Antibody Fv variants against a DUF3846 domain-containing protein

Our target is a DUF3846 domain-containing protein: MNDSKIKVLLVEPEKYPKEIVIDDSLEAMQEVVGGDIEEYMPYDDDVAIICNEEGKMRGLPLNRAVYVQDNDKKEMVDIICGKFFICYAPPESESFQSLPDDMMKKYKEQFKYPERFSKDVGGNIVAEPFKPKSKDYER

We start from this Fv, with VH and VL each numbered sequentially: VH: EVQLVQSGAEVKKPGSSVKVSCKASGYTFTKYVIHWVRQAPGQGLEWIGEIITLNGNTNYNQKFKDRATLTVDKSTSTAYMELSSLRSEDTAVYYCARSEGLFEIIKSFDIWGQGTLVTVSS VL: DIQMTQSPSSVSASVGDRVTITCKASQGVYKQLAWYQQKPGKSPKLLIYAYNLIISGVPSRFSDSGSGTDFTLTISSLQPEDFATYFCQQIYSHPYTFGGGTKVEIK

A model of the two together, with the target as the first chain:
Amino acid sequence: MNDSKIKVLLVEPEKYPKEIVIDDSLEAMQEVVGGDIEEYMPYDDDVAIICNEEGKMRGLPLNRAVYVQDNDKKEMVDIICGKFFICYAPPESESFQSLPDDMMKKYKEQFKYPERFSKDVGGNIVAEPFKPKSKDYER
Amino acid sequence: EVQLVQSGAEVKKPGSSVKVSCKASGYTFTKYVIHWVRQAPGQGLEWIGEIITLNGNTNYNQKFKDRATLTVDKSTSTAYMELSSLRSEDTAVYYCARSEGLFEIIKSFDIWGQGTLVTVSS
Amino acid sequence: DIQMTQSPSSVSASVGDRVTITCKASQGVYKQLAWYQQKPGKSPKLLIYAYNLIISGVPSRFSDSGSGTDFTLTISSLQPEDFATYFCQQIYSHPYTFGGGTKVEIK
Repeated sequence: MNDSKIKVLLVEPEKYPKEIVIDDSLEAMQEVVGGDIEEYMPYDDDVAIICNEEGKMRGLPLNRAVYVQDNDKKEMVDIICGKFFICYAPPESESFQSLPDDMMKKYKEQFKYPERFSKDVGGNIVAEPFKPKSKDYER
Repeated sequence: EVQLVQSGAEVKKPGSSVKVSCKASGYTFTKYVIHWVRQAPGQGLEWIGEIITLNGNTNYNQKFKDRATLTVDKSTSTAYMELSSLRSEDTAVYYCARSEGLFEIIKSFDIWGQGTLVTVSS
Repeated sequence: DIQMTQSPSSVSASVGDRVTITCKASQGVYKQLAWYQQKPGKSPKLLIYAYNLIISGVPSRFSDSGSGTDFTLTISSLQPEDFATYFCQQIYSHPYTFGGGTKVEIK
């Protein structure tokens, strides 16, 4: 069967995440993120965050914070700039694949709310979830 | 409380050296980059260089490349700037400042030291 | 080195006035530009960096715009505490250069 398309989770600044279908091509991935792609795999799952390689350098909008478990608490280890999407990236494959349904559900919940970023008076970065104005709010 | 506290004012003769300290407190020192900036009286700001506190790597403004030395002592969370072959035009307030270092998300200088006046006169 | 040309060098304005300060980079720096406020005898204070990052303690009357080479800081309604010198800084490429500053004086 033709595998020219993959189902991924799109995450944009100030928006709820959504499932999209894109061509399984570098060009399609670059179009989503607006430039050259970077693969980032901070999770134990075989999923990859695909984002703009120059997002931080270009000053693209802060999108979502990334947290990992450090013993008994979550630690913010990164902030993704600009649009990104999440796809399946098993170690035995050289190509990105459609995100499985269980992982789609998991990460859609994890990234559900867009985040507002601020620096407090001590210089700490704070990410706070907020509800954008959207008819898709209840999804 | 996050802060950078610098050593006191210095009066120096031309041709000598000065070493300014910058002690960090209230945050994880090795997660941030330390920058040094100077401001001559009534003048603008001039970036001298930076030091990556985790590994000691430095980047200098070409103007200062052979006279400035940036170092850190991780055990005391203290950064140092040494400027040699001082001249009268080196009279300025010298600031340390930090920026985000580990994941380079935000490169602006969010916390500044109080400044150290260095006066070079004969 | 990327030169940062800031204008005007000074401005006198009344409380409530809209003040606009411009900063021009000699090369494109995308959105990698920061604005600082410095009051007499004090160290600089970060006002603005990156369009969607809120800096705690900075009044909403401060805003910026621009990308590439042309940048603007706007104070929508000048207050007495805004008497200070303002600096832009590019943080795209070493050396991280500053504009020459704009001194804002309250009439």

Every structure and outcome here comes from computation, and none has been measured at the bench.

Our first design makes the replacement VH I111M in CDR-H3, and it is predicted to be harmless. The isoleucine only grazes target V121, and methionine finds no lasting partner, so there seems little to lose. The starting Fv remains the template, the best design so far, on which we build.

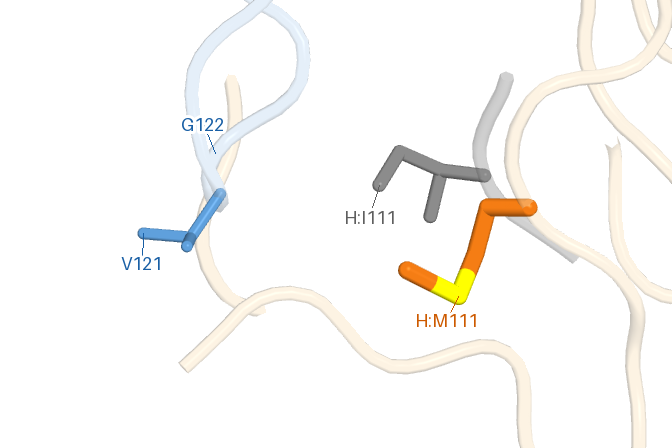
VH I111M near target V121 and G122, with the old side chain gray, the new one orange and target residues blue. The close-ups each come from a single predicted structure, whose polar contacts are dashed; the discussion ignores those that don't recur across predictions.

Next comes VH K31N + VL Y51A, which is predicted to destabilize the complex severely. Neither residue, in CDR-H1 and CDR-L2 respectively, touches the target steadily in the template, yet the variant cannot be placed reliably. The template's contacts don't explain this, and we keep neither replacement.

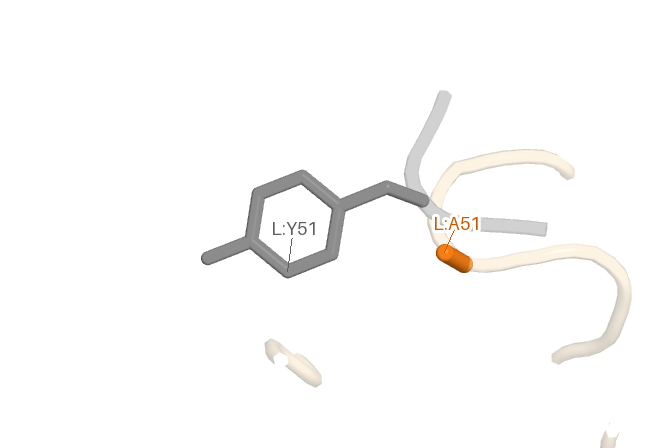
VL Y51A, with no target residue near enough to be drawn.

With VH F103Y + VL L53M, the change is expected to hurt badly. In CDR-H3, VH F103 lies against target M76, V77 and D78 and makes a backbone hydrogen bond to K56. In CDR-L2, VL L53 rests on target L62, F117 and S118. The variant has no dependable binding geometry, so the added hydroxyl, the more flexible methionine or both could be responsible.

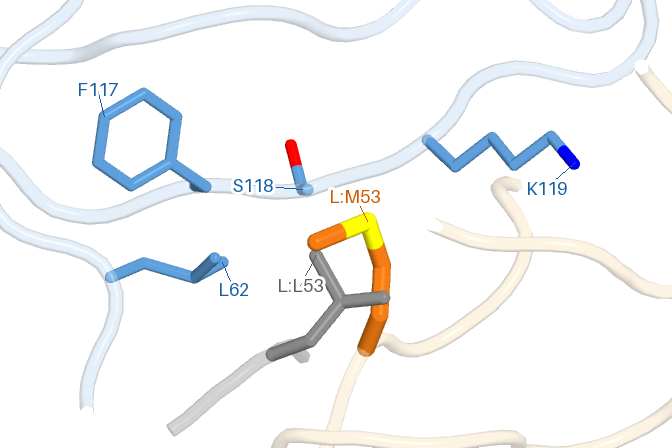
VL L53M among target L62, F117, S118 and K119.

Staying in CDR-L2, we try VL L53Y + I54G, and it is predicted to be very harmful. VL I54 pairs its backbone with those of target F117 and K119, on a strand, while touching S118. Glycine may loosen that pairing, and tyrosine may crowd the leucine's site. With no trustworthy structure for the variant, both ideas remain inferences.

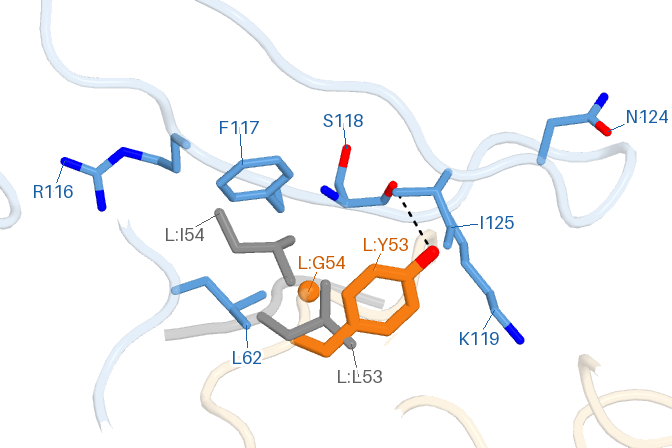
VL L53Y + I54G with target residues including L62, F117, S118 and K119.

What about VH Y32Q + F103L? This pair is expected to make little difference. In CDR-H1, VH Y32 gives up only a glancing contact with target G123. Leucine at VH 103 still touches target V77 but drops the ring's other contacts, along with the hydrogen bond to K56. Those seem dispensable here, and the template stays.

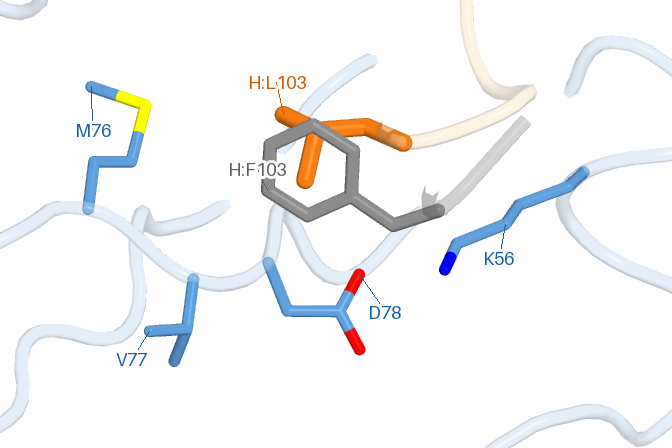
VH F103L beside target K56, M76, V77 and D78.

Now we take VL Y30F, in CDR-L1, which is predicted to destabilize the complex. The tyrosine lies against target R58, and with phenylalanine the binder's placement becomes uncertain. Only a hydroxyl is removed, which suggests that a polar tip suits this spot beside a charged helix residue.

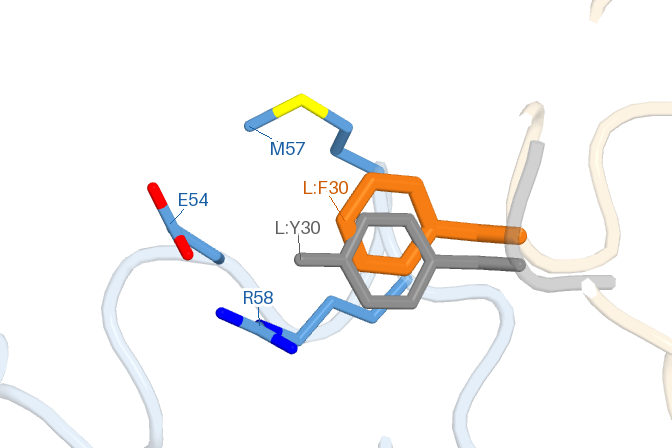
VL Y30F next to target E54, M57 and R58.

Back in CDR-H3, VH G101L is predicted to stabilize the complex. Neither glycine nor leucine holds a steady contact with the target, but neighboring VH E100 now reaches target I125. The effect may therefore be indirect: leucine allows fewer backbone conformations than glycine and could steady the loop. This design becomes the template.

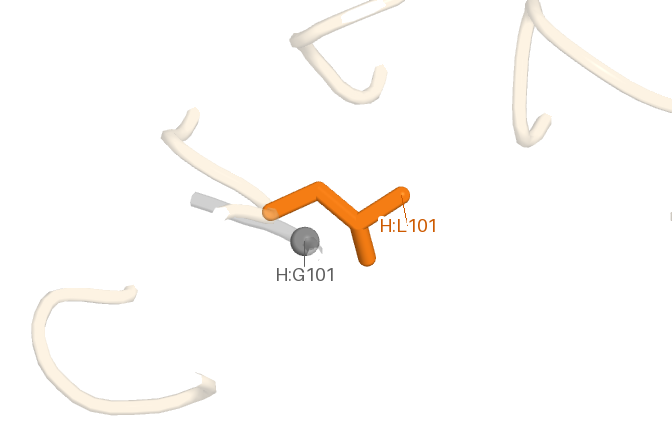
VH G101L, with no target residue within drawing range.

Further along that loop, VH I105F is expected to help. The isoleucine sits against target K56 and I79, whereas phenylalanine keeps K56 and trades I79 for L62 and C81. Meanwhile, target I125 passes from VH I106 to VH F103. The larger, flat ring plausibly fills this mostly nonpolar patch better, and we carry it forward alongside VH G101L.

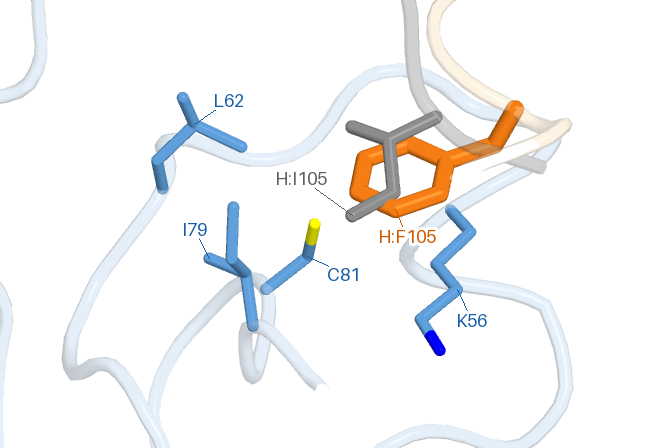
VH I105F with target K56, L62, I79 and C81.

Our next design, VL L53I, is predicted to be harmful. Isoleucine retains target L62, F117 and S118 but misses K119, which leucine reaches in this template. Elsewhere, VL Q32 loses its hydrogen bond to the backbone of target M57, and target I125 shifts from VH E100 and F103 to VH I106. Branching closer to the backbone may be enough to disturb the fit, so leucine stays.

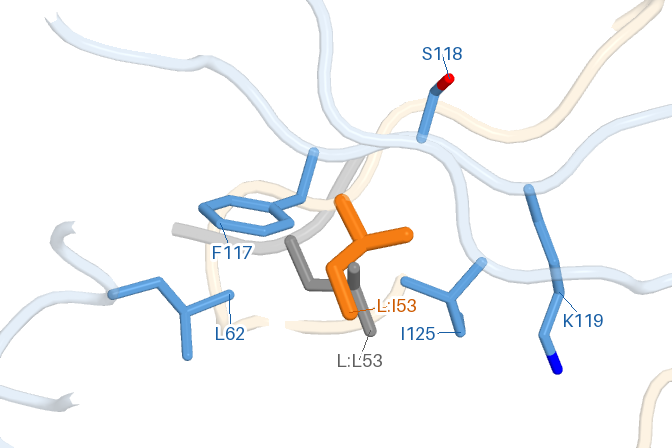
VL L53I with target L62, F117, S118, K119 and I125.

Then we try VH F105W, and it is expected to hurt. Tryptophan keeps target K56, L62 and C81 and adds I79, while VH I106 regains target I125. However, VL Q32 loses its bond to target M57, and VL L53 comes away from target K119. Perhaps the bigger ring fits locally at the price of nudging VL aside. We retain phenylalanine.

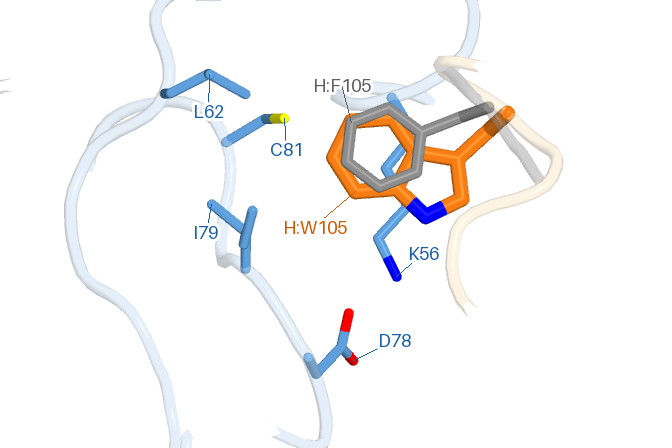
VH F105W amid target K56, L62, D78, I79 and C81.

The pair VH R98S + VL I55E is predicted to destabilize the complex greatly. In the template, VH R98 of CDR-H3 hydrogen-bonds to the backbone of target G122, and VL I55 of CDR-L2 leans on target K119. You might expect glutamate to suit a lysine, but that lysine already has a salt bridge with VH D110 and may prefer nonpolar cover along its stem. The variant yields no reliable arrangement, and we cannot separate the two replacements.

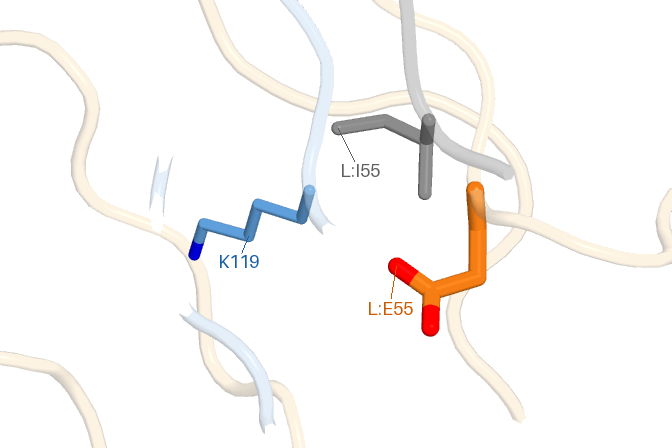
VL I55E beside target K119.

Turning to VL L53N + I55Q, we have a design expected to hurt a great deal. The original side chains together cover target L62, F117, S118 and K119, and after the change the binding geometry is unresolved. Amides are costly to bury without hydrogen-bond partners, which could explain the result for the pair. The template is unchanged.

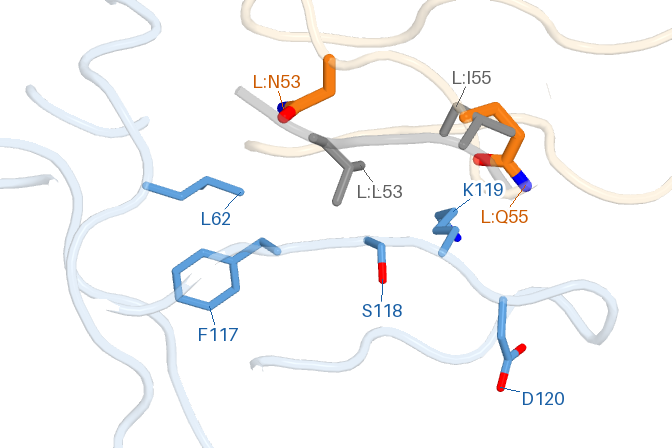
VL L53N + I55Q, laid onto the template's pose, with target L62, F117, S118, K119 and D120.

On its own, VH F103L is predicted to be harmless. The ring here spans target M76, V77, D78, I79 and I125, while leucine touches only D78 and I79. As before, a smaller hydrophobic side chain seems sufficient, so a broad footprint need not mean an essential residue. With nothing gained, we keep phenylalanine.

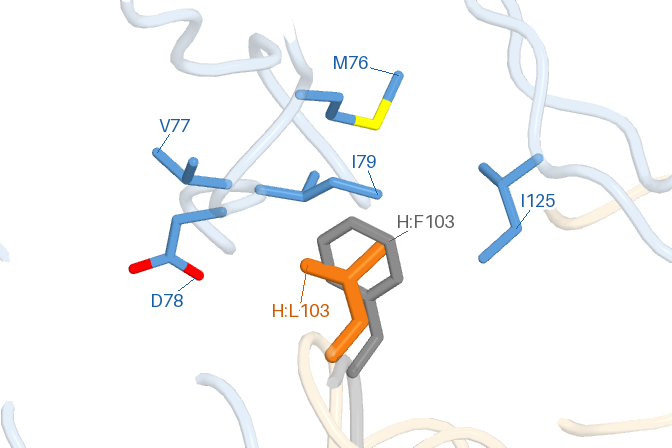
VH F103L with target M76, V77, D78, I79 and I125.

Now consider VH R98T + L102E, both in CDR-H3, which together are predicted to be helpful. Threonine gives up the hydrogen bond to target G122, and glutamate merely brushes target M76, where leucine brushes M76 and V77. The new contacts lie elsewhere: VH I106 meets target I125, VH I111 meets target G122, and VL K31 pairs backbones with target R58. In exchange, VL N52 and L53 release target L62. The binder seems to resettle, though we can credit neither replacement alone. Both enter the template.

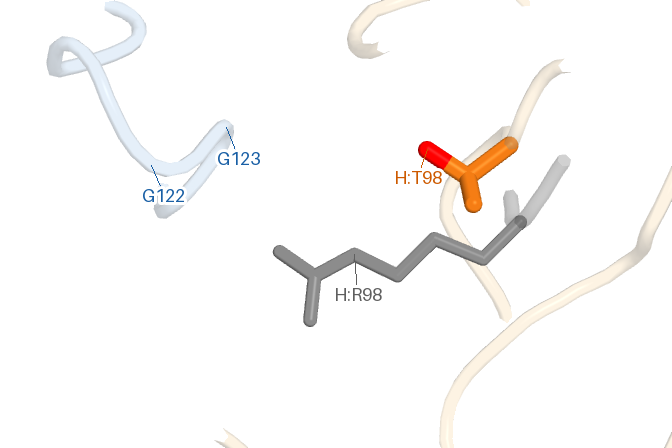
VH R98T near target G122 and G123.

In CDR-L2, VL I54L is predicted to destabilize the complex sharply. Leucine keeps the backbone bonds to target F117 and K119 and the contact with S118, so the local contacts don't explain it. Further off, VL N52 and L53 regain target L62, while VL K31 and Q32 lose hydrogen bonds to the backbones of target R58 and K56, respectively. Isoleucine's branching favors an extended backbone and may help align VL across the site. We keep it.

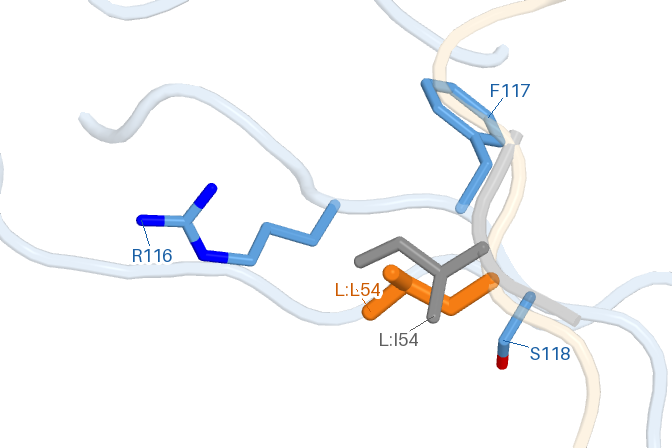
VL I54L alongside target R116, F117 and S118.

The best design overall thus carries VH R98T + G101L + L102E + I105F, a combination predicted to stabilize the complex greatly relative to the start: VH: EVQLVQSGAEVKKPGSSVKVSCKASGYTFTKYVIHWVRQAPGQGLEWIGEIITLNGNTNYNQKFKDRATLTVDKSTSTAYMELSSLRSEDTAVYYCATSELEFEFIKSFDIWGQGTLVTVSS VL: DIQMTQSPSSVSASVGDRVTITCKASQGVYKQLAWYQQKPGKSPKLLIYAYNLIISGVPSRFSDSGSGTDFTLTISSLQPEDFATYFCQQIYSHPYTFGGGTKVEIK

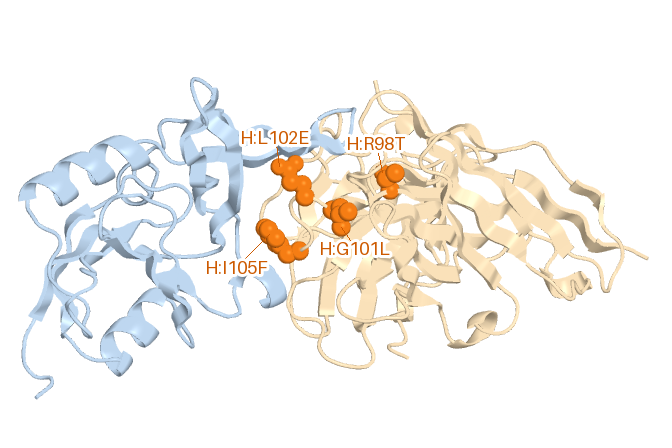
The whole final complex, with the target pale blue, the binder pale orange and side chains that differ from the start as orange spheres.

So what does this target want? The predictions favor a CDR-L2 laid along the target's strand, with VL I54 and S56 supplying backbone hydrogen bonds. They prefer leucine at VL 53 and isoleucine at VL 54 specifically. Target K119 is met by nonpolar VL I55 and by salt bridges from VH E100 and D110. Around the target's helix, they favor tyrosine at VL 30 and hydrogen bonds from VL K31 and Q32. VL Y51 also looks worth keeping, since in the final model it engages target K56, G59, L62 and C81.

In CDR-H3, the predictions favor phenylalanine over isoleucine or tryptophan at VH 105, leucine over glycine at VH 101, and VH T98 together with E102, while VH 103 tolerates leucine. They argue against removing the hydroxyl at VL 30, making VL 53 and 55 polar together, or treating leucine and isoleucine as interchangeable against this target's strand.